Designing a minibinder against the Sigma D regulator

The target is the Sigma D regulator from Gammaproteobacteria incertae sedis.

Target sequence: MYSGSGEERRARTKNMVDKWLAERQQMLVLYCKLAGVESFDPDKPEKQLLRDFCQLMVDYVAFGHFEVYDRITSGEERRGEVIKVAEAAYPRISEVTESVVSFNDKYDLADHEQSLEDLATDLSILGEELAGRIELEDKLVKALMR

Starting binder sequence: SARRLVAELEALLELLIEGEGDPDDFVDALVDIIDEFGDDSKRVAKLLRLLIKYFDPDDVDEETIDPGISFLKFVIRVVEEEDDDD

A model of the two together, with the target as the first chain:
Amino acid sequence: MYSGSGEERRARTKNMVDKWLAERQQMLVLYCKLAGVESFDPDKPEKQLLRDFCQLMVDYVAFGHFEVYDRITSGEERRGEVIKVAEAAYPRISEVTESVVSFNDKYDLADHEQSLEDLATDLSILGEELAGRIELEDKLVKALMR
Amino acid sequence: SARRLVAELEALLELLIEGEGDPDDFVDALVDIIDEFGDDSKRVAKLLRLLIKYFDPDDVDEETIDPGISFLKFVIRVVEEEDDDD
Repeated sequence: MYSGSGEERRARTKNMVDKWLAERQQMLVLYCKLAGVESFDPDKPEKQLLRDFCQLMVDYVAFGHFEVYDRITSGEERRGEVIKVAEAAYPRISEVTESVVSFNDKYDLADHEQSLEDLATDLSILGEELAGRIELEDKLVKALMR
Repeated sequence: SARRLVAELEALLELLIEGEGDPDDFVDALVDIIDEFGDDSKRVAKLLRLLIKYFDPDDVDEETIDPGISFLKFVIRVVEEEDDDD
């Protein structure tokens, strides 16, 4: 079988989607744990939890950009329905990526005592944006898996 | 109102902590809360939808329950903080 066959293309798409959703779920687990921290002690594993969350969040949005979006825009995806859904969703998905980068920049270099006072508010805003992104991603996944 | 929403979320939190009920009933209760209160706060509605997505997998294991409890407590705090700003 050639690597460009319809059967191989659909298997690669399924593998890509499975990886994408697995990374999303791993990120969501850390988000939920981090959001639930009521008092942040810089000498405790909560510091590592924030660092791990930022890394998974960046990995998740990078996967969406480099493995999903680029594959669609490079012409590998020819199904008009998938292209239409992706074109409608990606402006908002890209805005959320920028919010993720800003969150990561703020907390990647943060002093644990002072820079964490906004964390709860920042997480509530980030969660709202992630929820909207996930709704759009699910529409794209549904189109990809038809 | 904010007080009614907090009461509903706290009741749901207690059920989750006690391990009572089946996960589909929990998700249905969240959907009902979003339908009733979602217009009052877009952020809270989105956070509750995120929690529903978190609990959606058929392979829910015991390691996912504790983060879900933690997040629901966080959502309650968000509701209370939004009310205090008024």

Every structure and binding outcome here comes from a computed prediction, with nothing measured.

1. Q: How does predicted affinity change with the binder mutations Lys42Asn and Tyr54Gly? A: Predicted affinity falls. Tyr54, on binder helix 3, lies against target Leu28, Val29 and Cys32. Glycine gives up that packing, a likely cost, although its backbone hydrogen bonds to target Gln25. Asn42 loses a glancing contact with target Glu128, and binder Lys46 shifts its salt bridge from target Glu135 to Glu128. The starting design remains the running best.

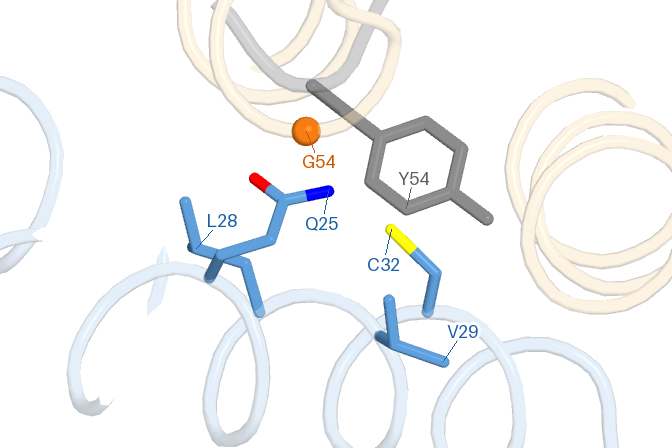
Tyr54Gly, with the old side chain in gray, the new residue in orange, and target Gln25, Leu28, Val29 and Cys32 in blue. Each close-up shows one of several predicted models, with close polar atoms joined by dashes; the text follows the consensus of the predictions, so the two can differ.

2. Q: Judge the Arg43Tyr, Leu47Asp variant: does predicted binding drop? A: Yes, it drops steeply in the prediction. On binder helix 3, Arg43 hydrogen bonds to target Ser124 and forms a salt bridge with Glu128, while Leu47 rests on target Ser124 and Gly127. The variant cannot be placed reliably. Removing a positive charge and adding a negative one near a target glutamate is plausibly unfavorable.

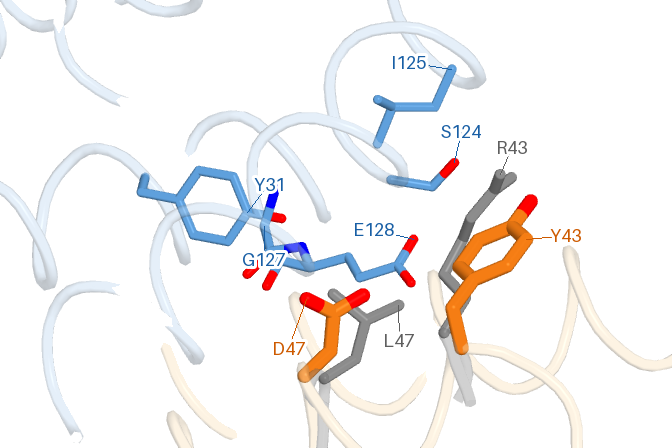
Arg43Tyr and Leu47Asp, overlaid on the earlier pose, near target Ser124, Gly127 and Glu128.

3. Q: Is the Arg43Glu, Phe74Trp variant worth synthesizing for tighter binding? A: No, it is predicted to bind far worse, and no dependable binding arrangement emerges. Glu43 would face target Glu128 with a like charge. Phe74, on binder helix 4, fits against target Ala35, Ala120, Leu123 and Ser124, where tryptophan may be too bulky. Either mutation could be responsible.

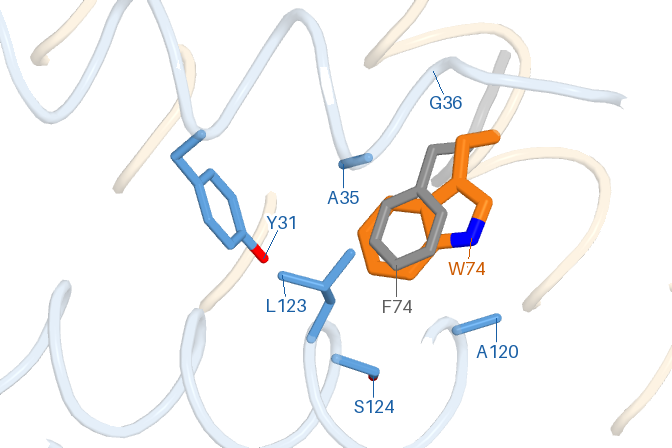
Phe74Trp among target Ala35, Ala120, Leu123 and Ser124.

4. Q: What happens to predicted affinity with Lys46Arg and Leu47Ala? A: Predicted affinity falls sharply. Binder Lys46 lies along target Glu128 and Ala131 and pairs with Glu135, but the variant's position is too uncertain to assign contacts. Arginine keeps the charge in a bulkier group, and alanine may leave a gap over target Ser124 and Gly127.

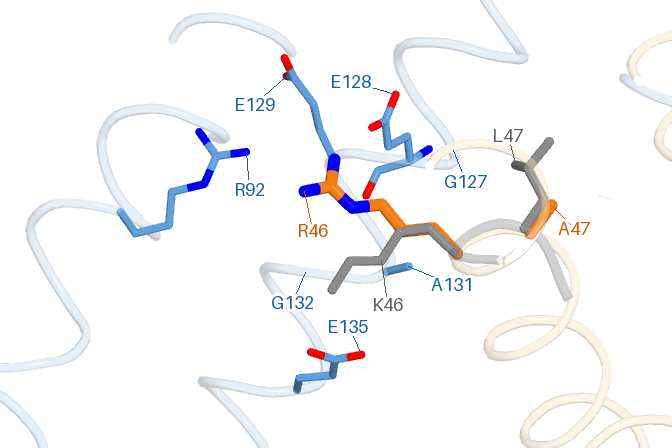
Lys46Arg and Leu47Ala, overlaid on the earlier pose, near target Gly127, Glu128, Ala131 and Glu135.

5. Q: Consider the Lys46Met, Arg49Lys variant: does predicted binding drop? A: No, predicted binding climbs. Met46 keeps the packing against target Glu128 and Ala131 but gives up the salt bridge to Glu135. Binder Lys49, a turn along helix 3, now makes that bridge, whereas Arg49 only grazed the glutamate. The pair may work by dividing packing and charge pairing between them, though neither is tested alone. Both mutations enter the running best.

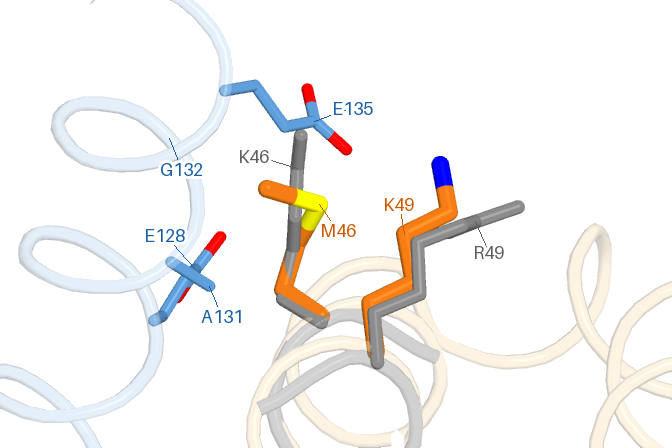
Lys46Met and Arg49Lys beside target Glu128, Ala131 and Glu135.

6. Q: If the goal is tighter binding, is the Leu47Asn, Pro57Gly variant worth making? A: Yes, likely worth it, since predicted binding improves. Asn47 stays against target Gly127, as leucine did, and adds hydrogen bonds to target Tyr31 and the backbone of Ser124. Gly57, like the proline, only brushes target Gln25. Binder Lys42 gains packing and a salt bridge with target Glu128, and binder Leu50 reaches target Leu130. An amide that satisfies nearby polar groups is a plausible cause, but Gly57 may contribute. Both mutations join Met46 and Lys49 in the running best.

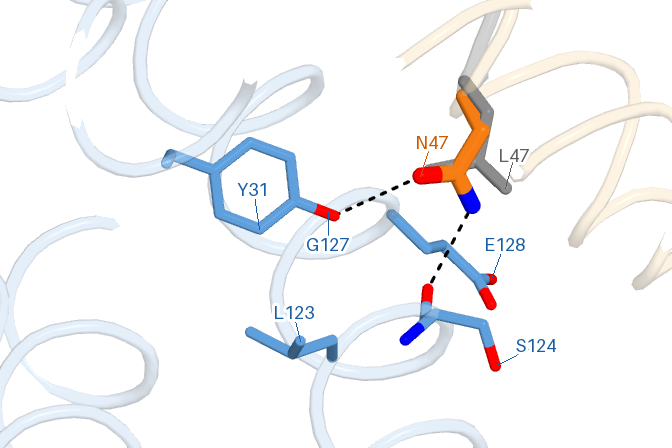
Leu47Asn beside target Tyr31, Ser124 and Gly127.

7. Q: How does predicted affinity respond to Lys53Arg and Tyr54Phe? A: Predicted affinity falls a long way. Arg53 keeps lysine's packing on target Ile134 and salt bridge with Asp138, but sits near the target's positive Arg24, which may repel it. Phe54 still covers target Leu28, Val29 and Cys32, while packing replaces the backbone hydrogen bond to Gln25. Binder Lys42 also lets go of target Glu128, and binder Arg77 loses its packing against target Glu38.

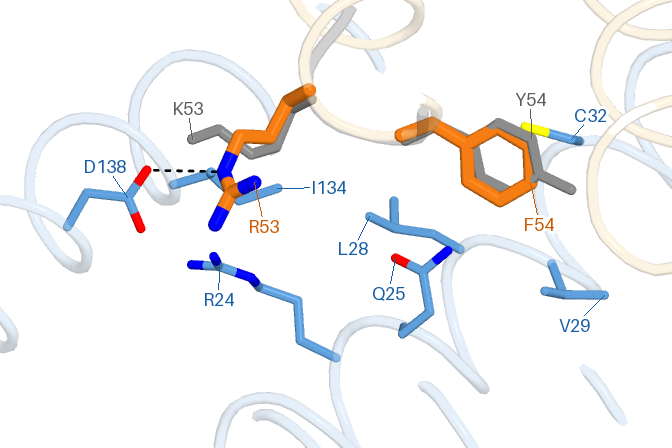
Lys53Arg and Tyr54Phe with target Arg24, Gln25, Leu28, Ile134 and Asp138.

8. Q: Judge the Tyr54Trp, Asp58Ser variant: does modelled binding drop? A: Yes, modelled binding drops heavily. Trp54 retains tyrosine's contacts, while Ser58, in a binder loop, scarcely reaches target Gln25, against which Asp58 rested. Binder Lys42 loses its salt bridge to target Glu128, and binder Arg43 its hydrogen bond to target Ser124. The larger ring or the looser loop contact may shift how helix 3 sits.

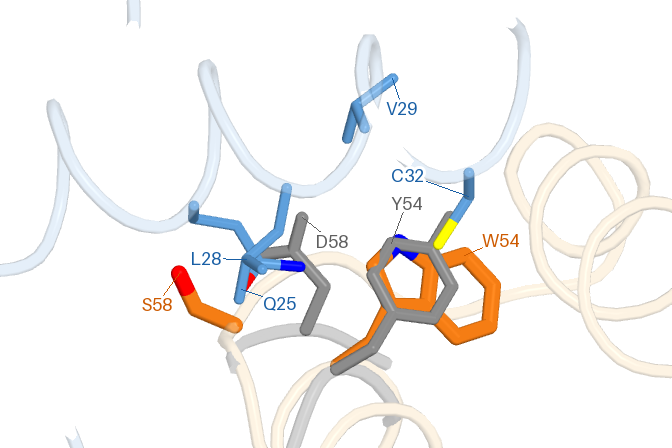
Tyr54Trp and Asp58Ser near target Gln25, Leu28, Val29 and Cys32.

9. Q: Would the Lys49Gln, Phe71Ala variant be worth synthesizing for a tighter grip? A: No, it is expected to bind much more weakly. Gln49 loses the salt bridge to target Glu135 and only skims Ala131. On binder helix 4, Phe71 covers target Tyr31, Cys32 and Ala35, whereas alanine reaches just Cys32. Binder Lys42 also loses its bridge to target Glu128. Lost charge pairing and lost nonpolar burial could both matter.

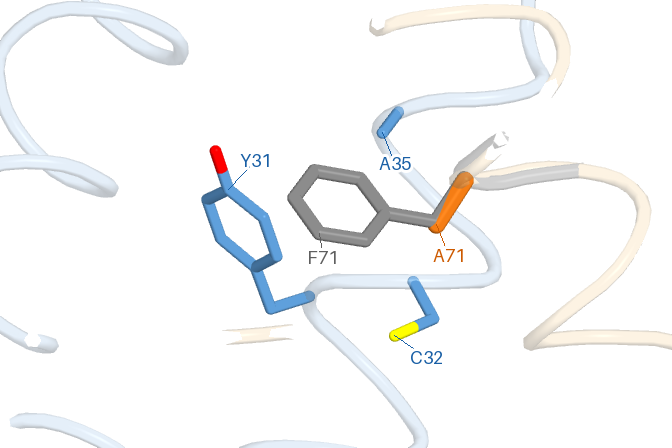
Phe71Ala opposite target Tyr31, Cys32 and Ala35.

10. Q: What change in predicted affinity follows Arg43Tyr and Phe71Tyr? A: Predicted affinity falls greatly, and the model finds no trustworthy placement. Tyr43 cannot reproduce arginine's salt bridge to target Glu128. Tyr71 adds a hydroxyl that may be hard to accommodate against target Tyr31, Cys32 and Ala35. Arg43Tyr also appears in step 2, which casts suspicion on it without isolating it.

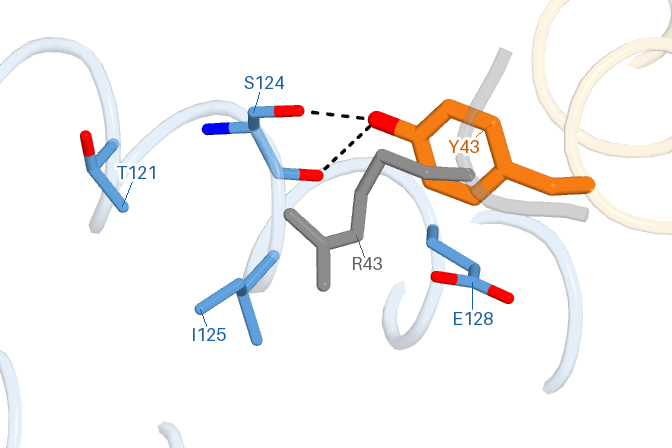
Arg43Tyr beside target Ser124, Ile125 and Glu128.

11. Q: Assess the Tyr54Val, Glu63Asp variant: does predicted binding drop? A: Yes, predicted binding drops markedly. Val54 keeps the backbone hydrogen bond to target Gln25 and the contact with Leu28, but no longer reaches Val29 or Cys32. Asp63, on binder helix 4, grazes target Val29, where Glu63 had no lasting contact. Binder Lys42 leaves target Glu128, and binder Arg43 loses its hydrogen bond to target Ser124. Valine seems to fit this patch less well than tyrosine.

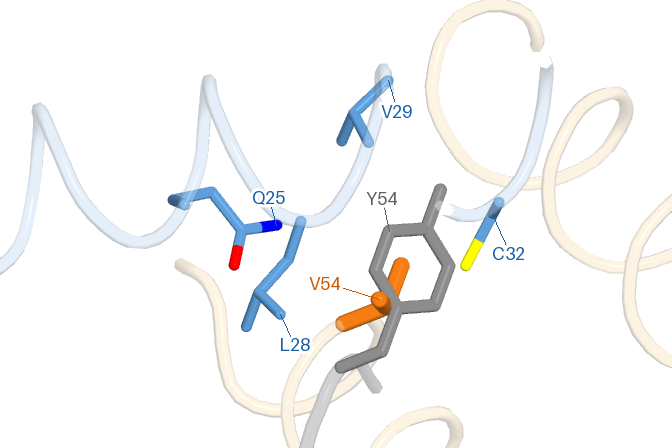
Tyr54Val with target Gln25, Leu28, Val29 and Cys32.

12. Q: Does the Met46Leu, Arg77Gln variant merit synthesis for tighter binding? A: No, its predicted binding is far weaker, and its docking is uncertain. Arg77, on binder helix 4, hydrogen bonds to the backbone of target Ala35 and forms a salt bridge with Glu38, a pairing that neutral glutamine cannot make. Branched leucine may also fit target Glu128 and Ala131 less easily than flexible methionine.

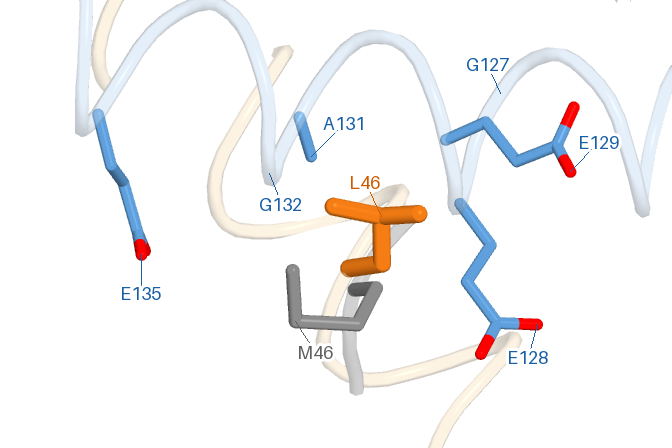
Met46Leu, overlaid on the earlier pose, near target Glu128, Ala131 and Glu135.

13. Q: How do Asn47Tyr and Lys53Arg affect predicted affinity? A: Predicted affinity falls steeply, leaving no reliable complex to inspect. A tyrosine ring is probably too large for the site where binder Asn47 hydrogen bonds to target Tyr31 and Ser124. Arg53 may again approach target Arg24, as it does in step 7.

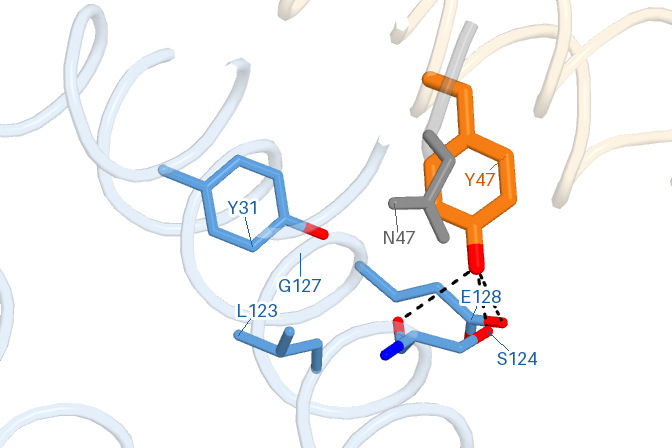
Asn47Tyr among target Tyr31, Leu123, Ser124 and Gly127.

14. Q: Judge the Lys42Arg, Leu50Met variant: does computed binding drop? A: Yes, computed binding drops sharply. Arg42 preserves the packing and salt bridge with target Glu128. Met50 keeps leucine's contacts with target Leu28, Tyr31, Gly127, Leu130 and Ala131, and adds Ile134. These local contacts do not explain the loss. Elsewhere, target Ser124 loses its hydrogen bond from binder Arg43 and packing from binder Val78, and target Glu38 loses packing from binder Arg77, suggesting a subtly altered fit.

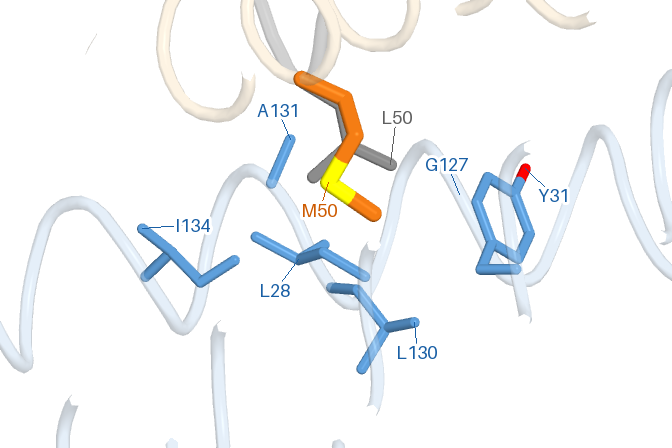
Leu50Met among target Leu28, Tyr31, Leu130, Ala131 and Ile134.

15. Q: Is the Asn47Tyr, Lys49Leu variant worth making for higher affinity? A: No, it is predicted to bind far worse, and where it sits is unclear. Leucine cannot replace the salt bridge from binder Lys49 to target Glu135. Tyr47 removes the amide that bonds to target Tyr31 and Serine 124 and may crowd that site, as in step 13.

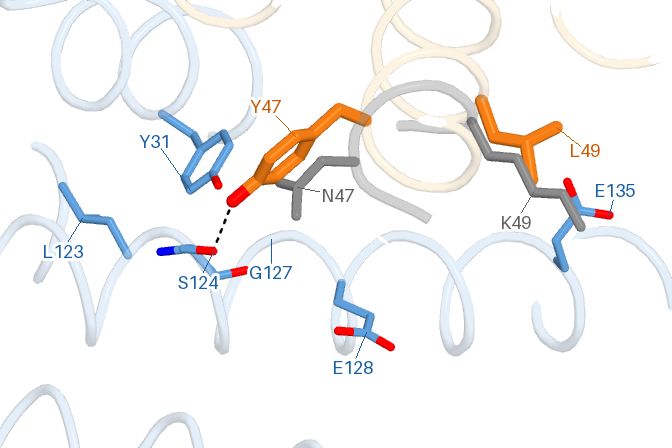
Asn47Tyr and Lys49Leu with target Tyr31, Ser124, Gly127 and Glu135.

16. Q: What do Arg43Gly and Lys53Arg do to predicted affinity? A: Predicted affinity falls by a wide margin, with no well-defined binding arrangement. Glycine removes the side chain that engages target Ser124, Ile125 and Glu128, and it tends to destabilize helices. Lys53Arg, facing target Ile134 and Asp138, again accompanies a large loss, but its own share is unknown.

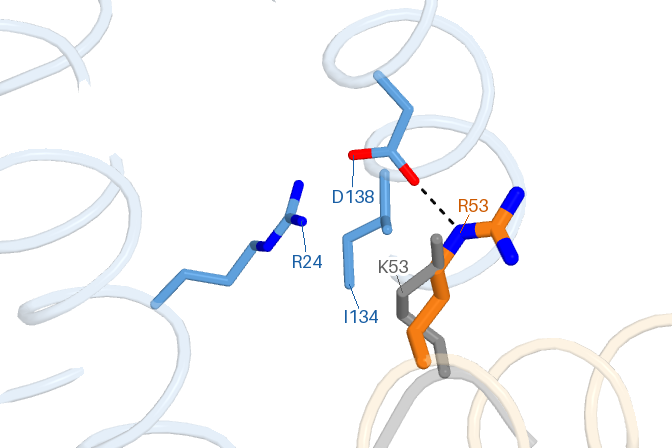
Lys53Arg beside target Arg24, Ile134 and Asp138.

17. Q: Consider the Leu50Tyr, Gly57Gln variant: does predicted binding drop? A: Yes, predicted binding drops severely, and the variant's contacts cannot be trusted. Binder Leu50 nestles among target Leu28, Tyr31, Gly127, Leu130 and Ala131, a largely nonpolar site that may lack room for tyrosine and its hydroxyl. Binder Gly57 hardly meets target Gln25, so its contacts say little about glutamine's effect.

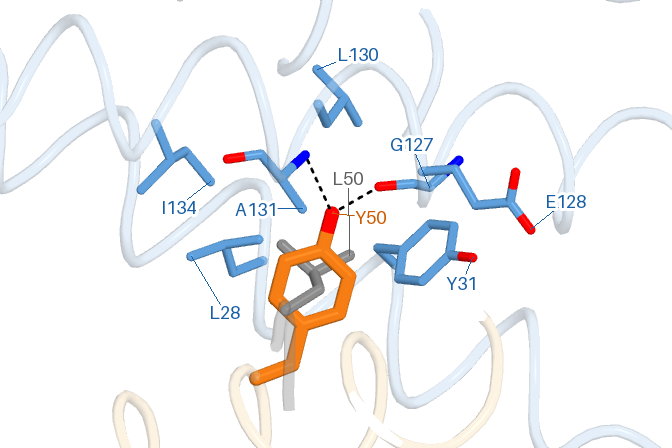
Leu50Tyr among target Leu28, Tyr31, Gly127, Leu130 and Ala131.

18. Q: For tighter binding, is the Pro67Met, Phe71Lys variant worth synthesizing? A: No, it is expected to bind much worse, and it settles into no convincing position. Lysine would bring a charge to the patch formed by target Tyr31, Cys32 and Ala35, where burying it is probably costly. Replacing binder Pro67, which leans on target Lys33, may also reshape helix 4.

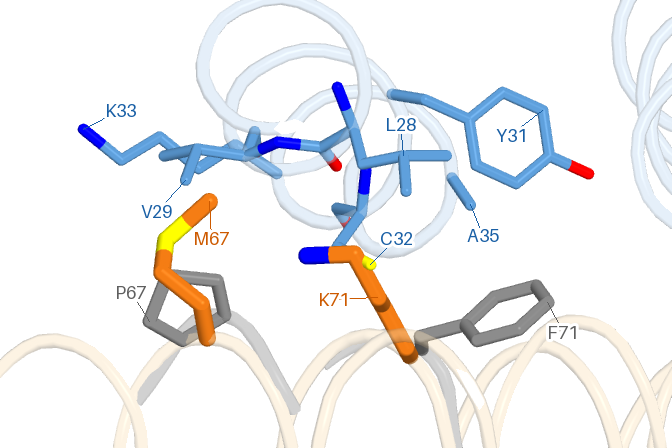
Pro67Met and Phe71Lys, overlaid on the earlier pose, near target Tyr31, Cys32, Lys33 and Ala35.

The best design overall comes from step 6 and carries Lys46Met, Leu47Asn, Arg49Lys and Pro57Gly. It is predicted to bind far better than the start, with a confidently modelled interface.

Final binder sequence: SARRLVAELEALLELLIEGEGDPDDFVDALVDIIDEFGDDSKRVAMNLKLLIKYFDGDDVDEETIDPGISFLKFVIRVVEEEDDDD

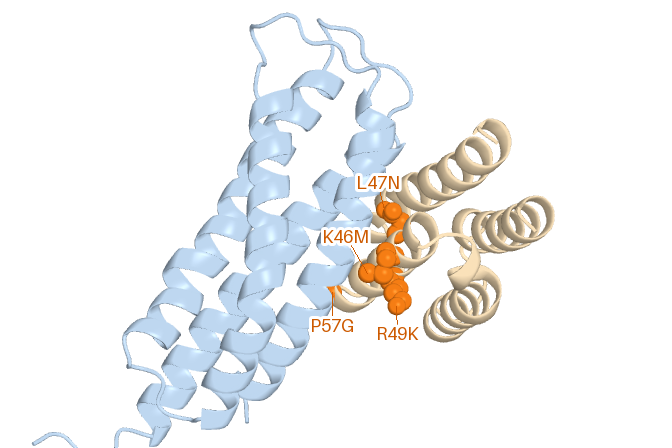
The whole final complex, with the target in pale blue, the binder in pale orange and the side chains that differ from the start as orange spheres.

The predictions favor a binder whose helices 3 and 4 present a closely fitted nonpolar center. On helix 3, that means methionine at 46 against target Glu128 and Ala131, leucine at 50 among target Leu28, Tyr31 and Leu130, and tyrosine at 54 over target Leu28, Val29 and Cys32. On helix 4, it means phenylalanines at 71 and 74 around target Ala35. Binder position 47 appears to suit a compact, neutral amide that can hydrogen bond to target Tyr31 and the Ser124 backbone.

Around this center, the predictions favor positive side chains facing the target's acidic ones: binder Lys42 and Arg43 with target Glu128, binder Lys49 with target Glu135, binder Lys53 with target Asp138, and binder Arg77 with target Glu38.

They disfavor variants that remove or reverse those charges, put tyrosine at binder positions 47 or 50, put alanine or aspartate at 47, or replace the binder's rings at 54, 71 and 74. Even conservative swaps such as Lys53Arg, Tyr54Phe and Leu50Met accompany large predicted losses. Because every step changes two residues, the preference at any single position remains an inference.